# Mutational analysis of an antibody Fv against an archaeal PqqD family protein

The binder, an antibody Fv, covers a surface of an archaeal PqqD family protein that brings together the N-terminal loop, an adjoining helical face and a strand near the C-terminus. All structures here are models, and every effect on binding comes from a calculation on the interface, not from an experiment.

Target sequence: MVSLHSYPARSDDLVWRMVDGEVVILTTDGNEVHTLNRVGSEIWDLSDGTKNLEEIASLICERFEVSSEESYADALEFAEELSLKNILQVTKGSSDD

Starting design: VH: QVQLVQSGAEVKKPGASVKVSCKGSGYTFSDNDLHWVRQAPGQRLEWIGEIDPRVDYPKYNQKFKGRVTLTVDISASTAYMELSSLRSEDTAVYYCARLVDDDYDYLDIWGQGTLVTVSS VL: DVVMTQSPLSLPVTPGEPASISCRSSQSLQTFDGKNLLNWYLQKPGQSPQLLIYGASNRFSGVPDRFSGSGSGTDFTLKISRVEAEDVGVYYCMQARTLPLTFGQGTKVEIK

This is the structural model for those sequences.
């Protein structure tokens, strides 16, 4: 289950790139393409396994001048959706070994 | 010993509100998210919502959208669930439960339950 | 929402005999690292639910070893090797893969 204590990390198996500030993701089987809006692209960029969703939401709150409640909701919804698709890996601790 | 102790049974009329309390002891209350689950007579368990007490951030089952409010008072080690615009369908036992979210996610300690009866 | 389906819904058992309960989810409960976020609870008559098994196969502290869980992905099983009188009640599977948390219909285990 995704929570504010979760550490999202982009899956190693994906091909993705930034195009004009927005992320485009191709799944490993090449059958699906996902495009992220600017907020989602920023959350994706921060999802390197070193920050939990609370920390990510705080950065989004500042960068996009939105409420803390809205930034928490956006970060959690983003991480949950992509975790179910195996695009993000979500762990309970910082990405390490 | 870890415990969650809930407030007593309530009888309400349709359209009223109810506020159920859940007091934690034996652990640091802010360390764990607290979940609320209900069970209508003869029915399966149904998730209501959860609250992260560290940041006072609730999440709700959309089935209850606009009718449920989850809050915490850290200094009192107490969580609250308020359900408004009560209907007869809301008659149920309401539980609070502590989430453990280390390597897995599970509800390890449950309150004793609070019966809320909604009748004319 | 993830739909959880249990079978059987009623399970009369002779004391000392085994019992087996199936739980199926409408979506995989497996995380990328191979964990299965499926939990089993027992609700004894007049009591709150109590945790038996977490992560499909891990017995919670204090749970007798006659209880075991198995399965992965979408198909899970709870087994009781020898049912005792104290094991009567309703057994629920619950998925914790995603919110809302969802439960199976319950399996009522009773002594026949």
């Amino acid at each position: 289950m995704v929570s504010l204590h979760s550490y999202p990390a982009r899956s190693d198996d994906l091909v993705w790139r930034m195009v004009d500030g927005e992320v485009v993701i191709l799944t490993t089987d090449g059958n699906e393409v996902h495009t992220l809006n600017r907020v989602g692209s920023e959350i994706w960029d921060l999802s390197d396994g070193t920050k939990n969703l609370e920390e990510i939401a705080s950065l989004i709150c500042e960068r996009f001048e939105v409420s803390s409640e809205e930034s928490y909701a956006d970060a959690l919804e983003f991480a949950e959706e992509l975790s179910l698709k195996n695009i993000l890996q979500v762990t309970k601790g910082s990405s390490d070994d | 010993q870890v415990q969650l102790v809930q407030s007593g049974a309530e009888v309400k009329k349709p359209g009223a509100s109810v506020k159920v309390s859940c007091k934690g002891s034996g652990y640091t209350f802010s360390d764990n998210d607290l979940h609320w689950v209900r069970q209508a007579p003869g029915q399966r368990l149904e998730w209501i919502g959860e609250i992260d007490p560290r940041v006072d951030y609730p999440k709700y089952n959309q089935k209850f959208k606009g009718r449920v409010t989850l809050t915490v008072d850290i200094s009192a080690s107490t969580a609250y669930m308020e359900l408004s615009s009560l209907r007869s369908e809301d008659t149920a036992v309401y539980y609070c439960a502590r989430l453990v979210d280390d390597d897995y996610d599970y509800l390890d300690i449950w309150g004793q339950g609070t019966l809320v009866t909604v009748s004319s | 929402d993830v739909v959880m389906t249990q079978s059987p819904l009623s399970l009369p058992v002779t004391p000392g005999e085994p019992a087996s309960i199936s739980c199926r989810s409408s979506q995989s409960l497996q995380t990328f690292d191979g964990k299965n976020l499926l939990n089993w609870y027992l609700q004894k008559p007049g009591q709150s639910p109590q945790l038996l098994i977490y992560g499909a196969s891990n017995r919670f502290s204090g749970v007798p070893d006659r209880f075991s869980g198995s399965g992965s992905g979408t198909d899970f099983t709870l087994k009781i090797s020898r049912v005792e009188a104290e094991d009567v009640g309703v057994y629920y599977c619950m998925q914790a893969r995603t919110l809302p948390l969802t439960f199976g219909q319950g399996t009522k285990v009773e002594i026949k």

Binder residues are labelled HC (heavy chain) or LC (light chain) and numbered sequentially along each chain.

In the starting model, HC L99 and LC L99 pack against target M1, whose backbone forms hydrogen bonds with HC D105 and LC A96. HC D105 also makes a salt bridge to target K92. In CDR-H2, HC D52 and HC R54 hydrogen-bond to target H5, and HC Y57 rests on target L4, Y72 and L76. LC R97 and LC T98 engage the helical target residues E80, S83 and L84, while LC F32 lies against target Q89.

Each trial modifies the parent, the best design so far, and its mutations are kept only if the variant comes out ahead.

## Trial 1: HC L99F and HC D105F

Together, HC L99F and HC D105F are predicted to impair binding severely. In the parent, both residues contact target M1, and the aspartate pairs with target K92. The variant cannot be placed reliably on the target. Loss of the aspartate's polar bonds and crowding by two rings are both plausible causes.

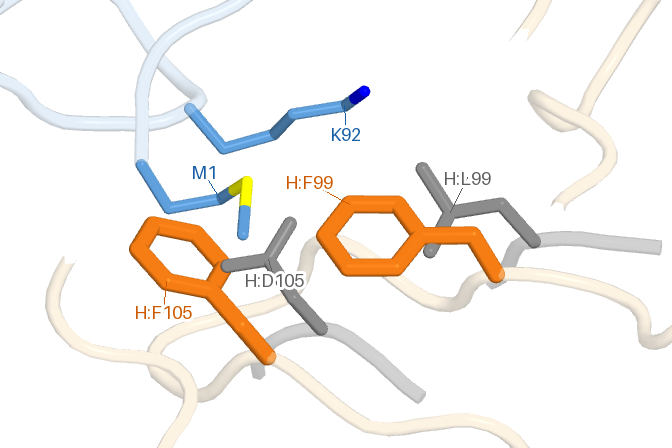
HC L99F and HC D105F beside target M1 and K92, with old side chains in gray, new ones in orange and target residues in blue. Dashes in these pictures mark polar contacts in a single prediction; the text counts only contacts that most of the models share.

## Trial 2: HC P58R

HC P58R comes out ahead in the prediction and becomes the parent. Neither proline nor arginine makes a lasting contact with the target, and the salt bridge from HC R54 to target E54 disappears. The contacts do not explain the gain, although removing a rigid proline might let CDR-H2 settle differently.

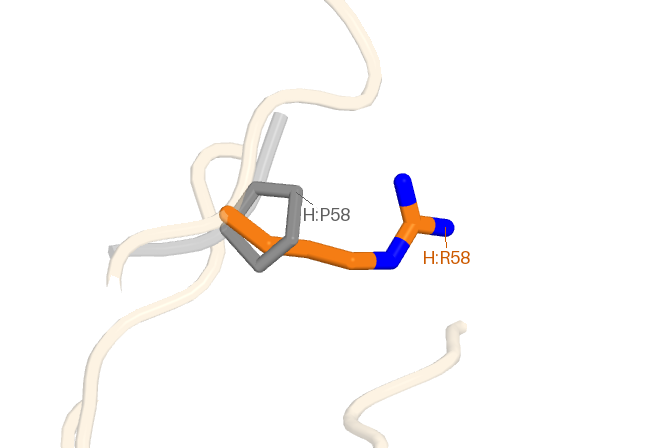
HC P58R, with no target residue near enough to be drawn.

## Trial 3: LC L99Y

With LC L99Y, predicted affinity is lower. The leucine packs against target M1 and, in this parent, makes a backbone hydrogen bond to target E80. Tyrosine keeps the packing but loses that bond here. Its bulkier ring may fit less comfortably beside the methionine.

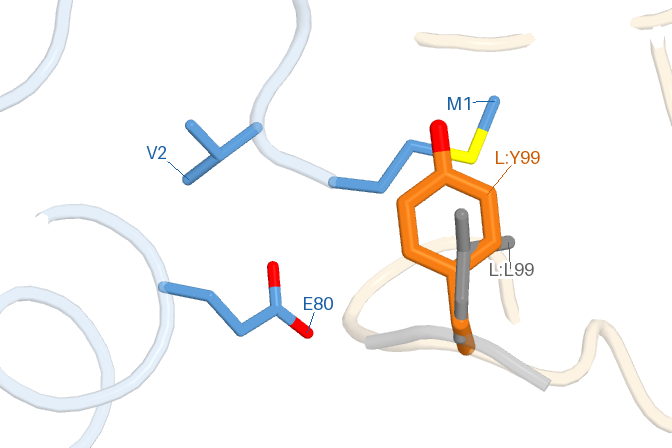
LC L99Y with target M1, V2 and E80.

## Trial 4: LC F32T

LC F32T is predicted to impair binding. Phenylalanine spans target Q89 and T91, whereas threonine reaches only the glutamine. Packing is also lost between HC R54 and target H5, and between LC T98 and target L84. A short, polar side chain probably covers too little of the strand.

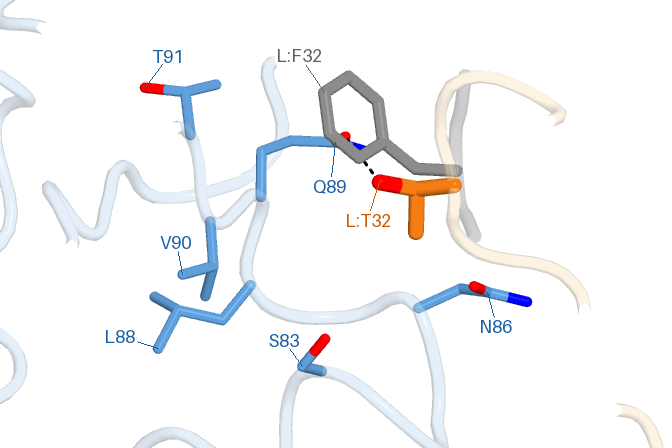
LC F32T near target Q89, T91 and their neighbours.

## Trial 5: HC H35V and HC R54L

The combination of HC H35V and HC R54L comes out far behind in the prediction. The histidine only grazes target M1, but the arginine both packs against and hydrogen-bonds to target H5. Neither replacement holds a contact, and a new hydrogen bond from HC D101 to target S3 does not compensate. A looser hold on target H5 is a likely contributor, though the two effects cannot be separated.

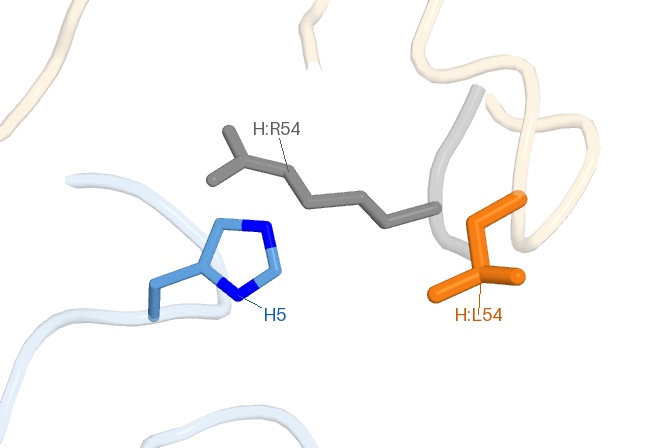
HC R54L beside target H5.

## Trial 6: LC R97K and LC T98H

Predicted affinity is much lower with LC R97K and LC T98H. The arginine hydrogen-bonds to the side chain and backbone of target S83 and leans on target L84; lysine merely brushes target M1 and V2. Histidine retains the threonine's packing against target L84 but not its hydrogen bond to target E80.

CDR-H2 contacts change too. HC R54 regains its salt bridge, but other contacts with target H5 and E54 are lost, and HC D56 approaches the like-charged target E69. Conserving the positive charge is not enough to preserve the interface in this pair.

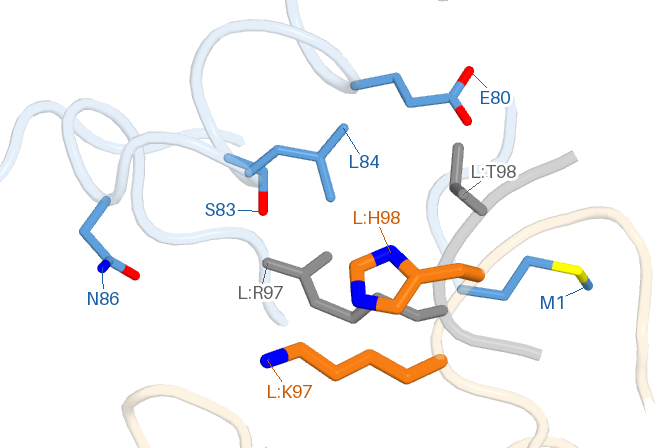
LC R97K and LC T98H with target M1, E80, S83 and L84.

## Trial 7: HC D101Y and LC L99Y

Pairing HC D101Y with LC L99Y is predicted to be damaging. The HC mutation exchanges a backbone hydrogen bond to target K92 for packing against target H5. HC D52 loses its bond to that histidine, while HC R54 recovers its salt bridge. LC Y99 packs against target M1 and E80 and this time keeps the backbone bond to the glutamate, so that bond alone does not rescue a design carrying this tyrosine.

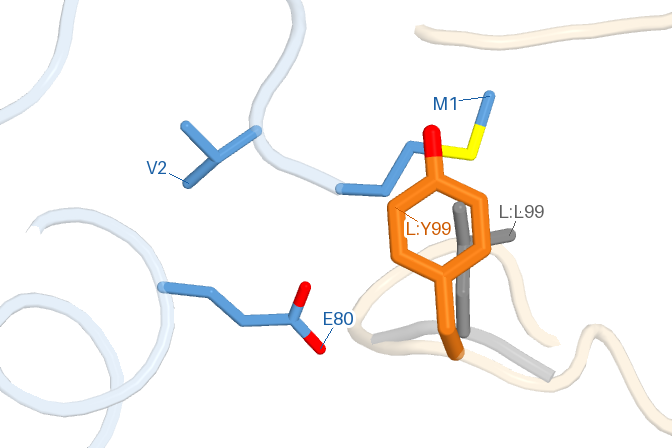
LC L99Y in the double mutant, with target M1, V2 and E80.

## Trial 8: HC Y57W and HC D105E

HC Y57W with HC D105E falls far behind in the prediction. In the parent, the tyrosine sits on target L4, Y72 and L76, and the aspartate links target M1 and K92. The variant has no dependable binding geometry, so its contacts are unknown. Both mutations enlarge a side chain of similar chemistry, suggesting that at least one site is sensitive to size.

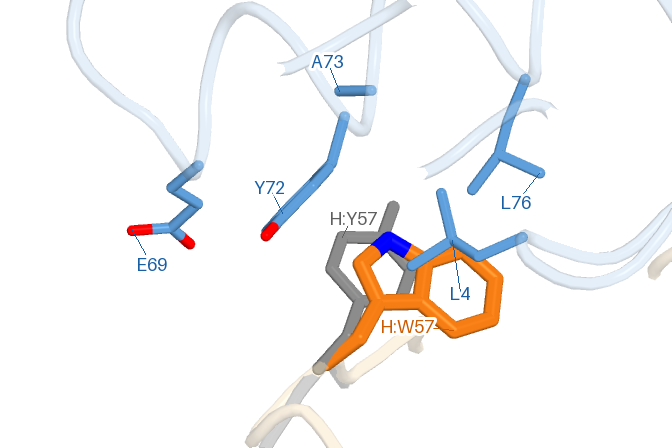
HC Y57W, laid onto the parent's pose, with target L4, E69, Y72, A73 and L76.

## Trial 9: HC R54L and LC F32M

The variant carrying HC R54L and LC F32M has lower predicted affinity. Leucine again gives up the arginine's contacts with target H5. Methionine leaves target T91 but spreads across target S11 and N86 through Q89, and HC H35 gains packing against target M1. The broader coverage may fail to offset the lost hydrogen bond, although methionine's own effect is unresolved.

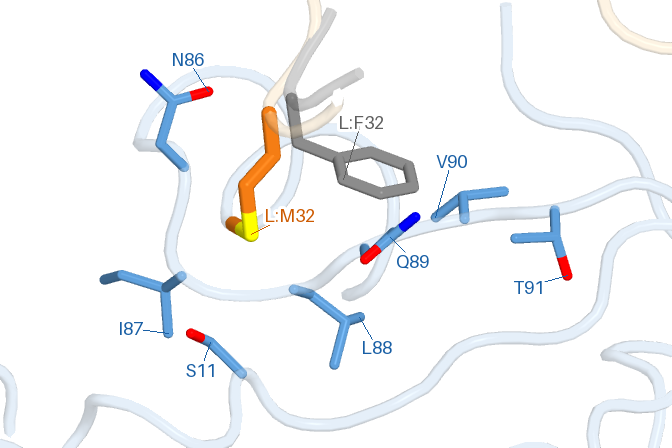
LC F32M with target S11 and N86 through T91.

## Trial 10: HC Y57F and HC V100D

HC Y57F and HC V100D are together predicted to improve binding, and both are carried forward. Phenylalanine keeps the tyrosine's contacts with target L4, Y72 and L76 and adds target A73. A ring without a hydroxyl plausibly suits this largely nonpolar patch. HC position 100 has no persistent target contact before or after, but an indirect contribution remains possible.

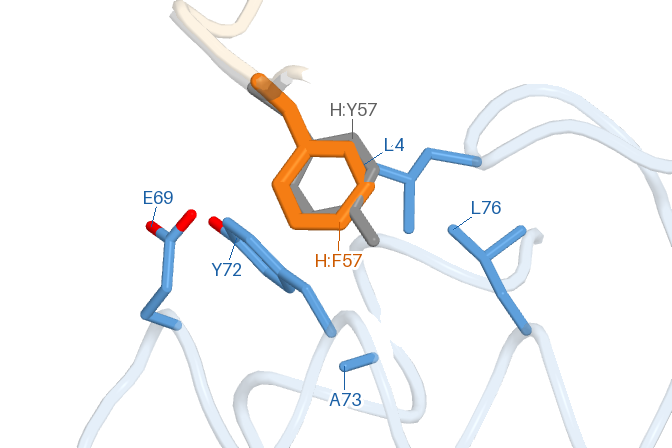
HC Y57F with target L4, E69, Y72, A73 and L76.

## Trial 11: HC P53L and LC L37Y

Predicted affinity is higher with HC P53L and LC L37Y, and this variant becomes the parent. Neither residue at HC position 53 engages the target, although neighbouring HC D52 now packs against target H5. LC Y37 skims target M1, as the leucine does, and also just reaches target K92. The gain could reflect an adjustment of CDR-H2, better filling by the tyrosine, or both.

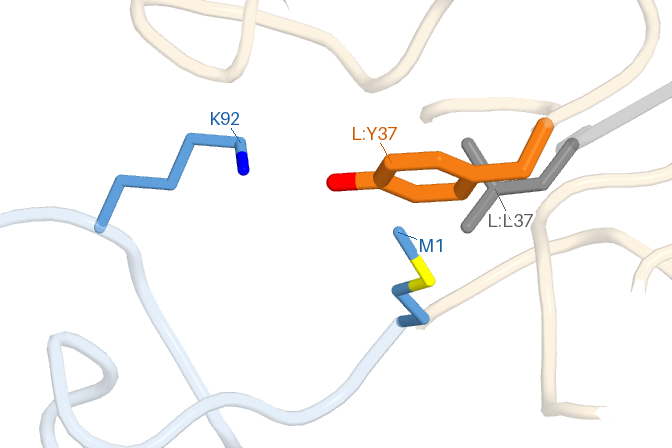
LC L37Y near target M1 and K92.

## Trial 12: LC R97T

LC R97T comes out behind in the prediction. Threonine loses the arginine's hydrogen bonds to target S83 and its packing against target L84, making only a glancing contact with target M1. LC T98 and LC L99 also lose their hydrogen bonds to target E80. The long arginine thus appears to help seat CDR-L3 against the helix.

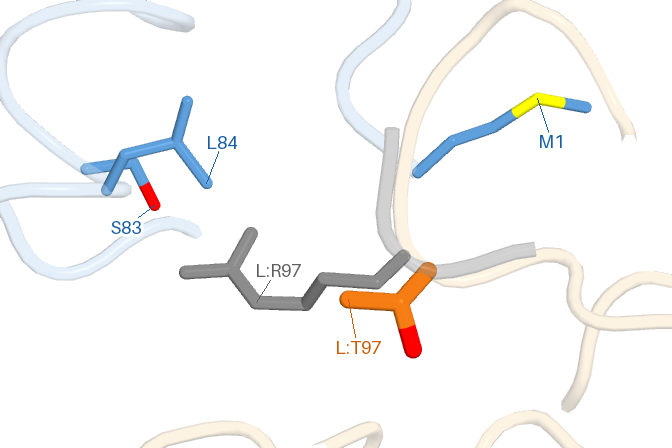
LC R97T with target M1, S83 and L84.

## Trial 13: LC Q27A

LC Q27A is predicted to be tolerated, with essentially no change, so the parent stays. The glutamine has only marginal contact with target L84, and alanine has no stable contact. This peripheral side chain seems to contribute little.

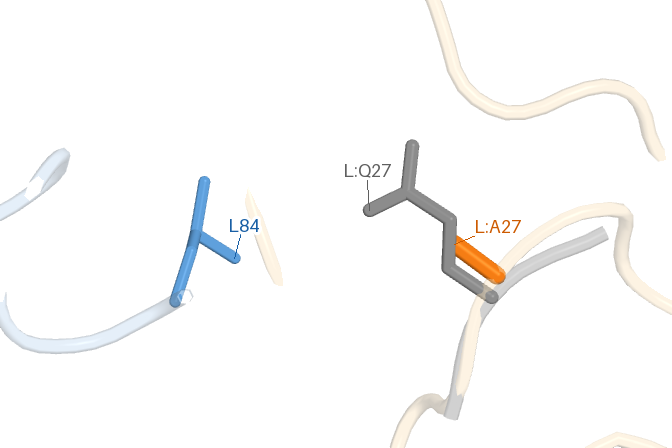
LC Q27A near target L84.

## Trial 14: HC L99Y and LC R97Y

Combining HC L99Y and LC R97Y is predicted to be highly damaging. HC Y99 still packs against target M1, and LC Y97 against target L84, but the bonds to target S83 vanish. Target M1 loses its backbone bond to LC A96 and its packing with HC D105, and LC T98 releases target E80. The rings apparently preserve nonpolar contact at the expense of nearby hydrogen bonds.

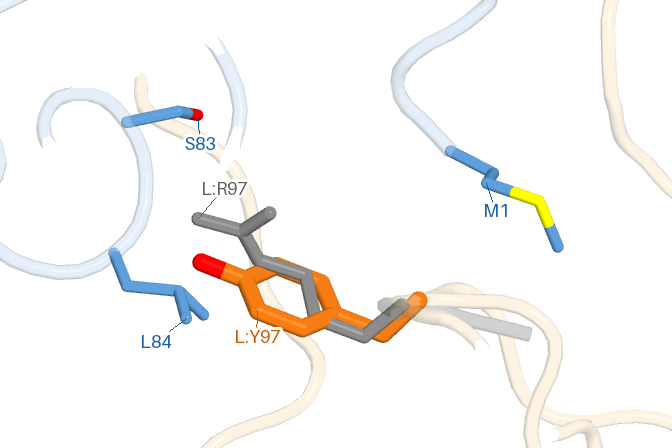
LC R97Y with target M1, S83 and L84.

## Trial 15: LC R97E

With LC R97E alone, predicted affinity is far lower. Glutamate abandons target S83 and L84 and only grazes target M1, while LC L99 loses its backbone bond to target E80. The penalty exceeds that of threonine, perhaps because a negative charge is also unfavourable near the acidic target E80.

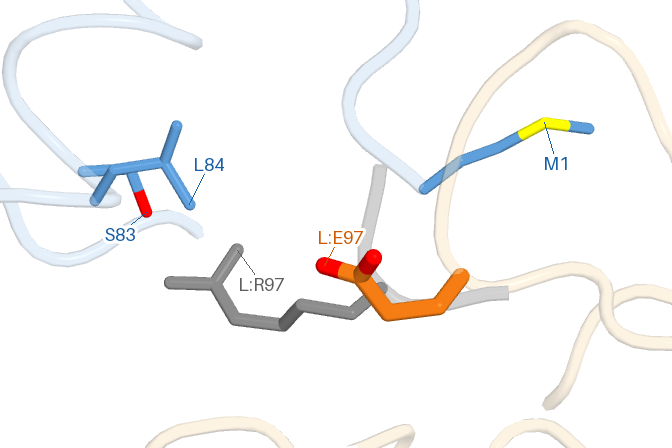
LC R97E with target M1, S83 and L84.

## Trial 16: HC D101G and LC R97F

HC D101G and LC R97F are jointly predicted to impair binding greatly. With glycine, the backbone bond to target K92 is lost. Phenylalanine stays against target L84, but its ring cannot replace the hydrogen bonds to target S83. Contacts from HC D52, LC L99 and LC L101 to target H5, E80 and M1, respectively, also diminish. The result fits a preference for arginine, though a more flexible CDR-H3 may share the blame.

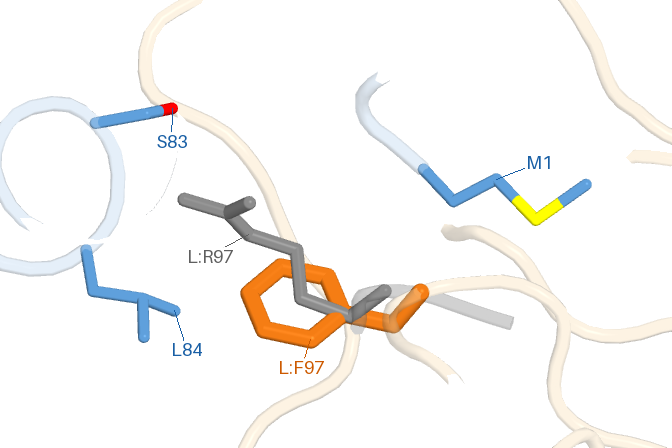
LC R97F with target M1, S83 and L84.

## Trial 17: HC R54T and HC D103E

HC R54T with HC D103E leaves predicted affinity about the same, and neither is kept. Threonine loses the arginine's packing against target H5 but, unlike leucine, maintains a hydrogen bond to it. Either acid at HC position 103 only skirts target K92. Hydrogen bonding may therefore matter more than length or charge at HC position 54.

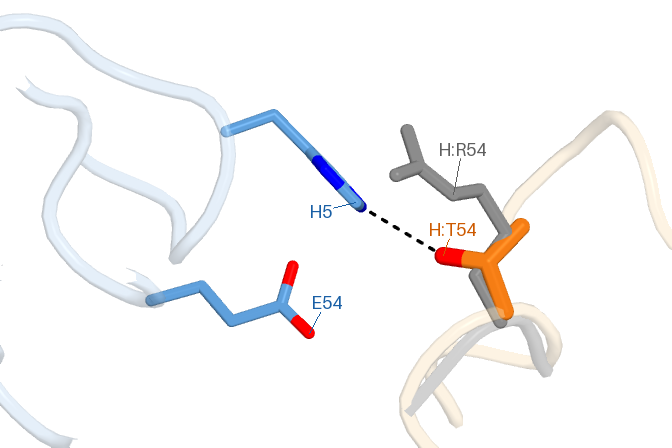
HC R54T with target H5 and E54.

## Final design

The best design is the one from trial 11, carrying HC P53L, HC Y57F, HC P58R, HC V100D and LC L37Y. Its predicted affinity is much higher than that of the starting design, and its interface is modelled with confidence.

Final sequence: VH: QVQLVQSGAEVKKPGASVKVSCKGSGYTFSDNDLHWVRQAPGQRLEWIGEIDLRVDFRKYNQKFKGRVTLTVDISASTAYMELSSLRSEDTAVYYCARLDDDDYDYLDIWGQGTLVTVSS VL: DVVMTQSPLSLPVTPGEPASISCRSSQSLQTFDGKNYLNWYLQKPGQSPQLLIYGASNRFSGVPDRFSGSGSGTDFTLKISRVEAEDVGVYYCMQARTLPLTFGQGTKVEIK

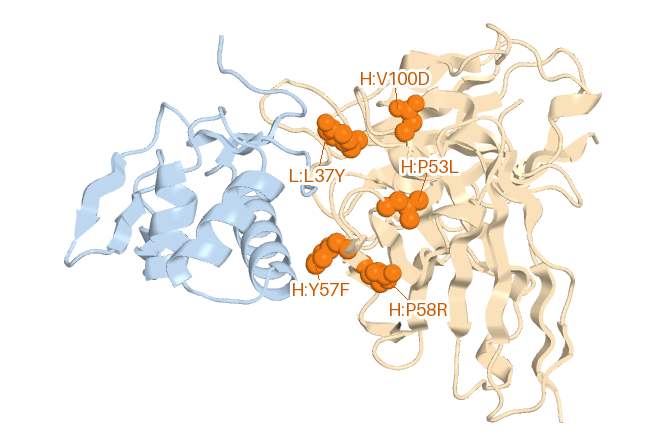
The final complex, with the target in pale blue, the binder in pale orange and the side chains that differ from the start as orange spheres.

## What this target wants from a binder

The predictions favor a snug enclosure for target M1, with leucines at HC 99, LC 99 and LC 101, a backbone bond from LC A96, and an aspartate at HC 105 that also pairs with target K92. Every variant with an aromatic residue at position 99 of either chain, or without HC D105, falls behind, although only LC L99Y is tested alone.

The clearest preference is for arginine at LC 97, bonding to target S83 and lying against target L84. Beside it, LC T98, the LC L99 backbone and HC K59 hold target E80. Short or acidic residues at LC 97 are best avoided, and lysine and aromatics also fare poorly in the pairs tried.

Elsewhere, the predictions favor hydrogen-bonding side chains at HC 52 and HC 54 for target H5; both variants with leucine at HC 54 lose ground. Phenylalanine appears to suit HC 57, on the patch formed by target L4, Y72, A73 and L76, and outperforms threonine at LC 32, over target Q89. Most retained mutations make little direct contact, so the predictions also favor keeping these anchors while varying the residues that support them.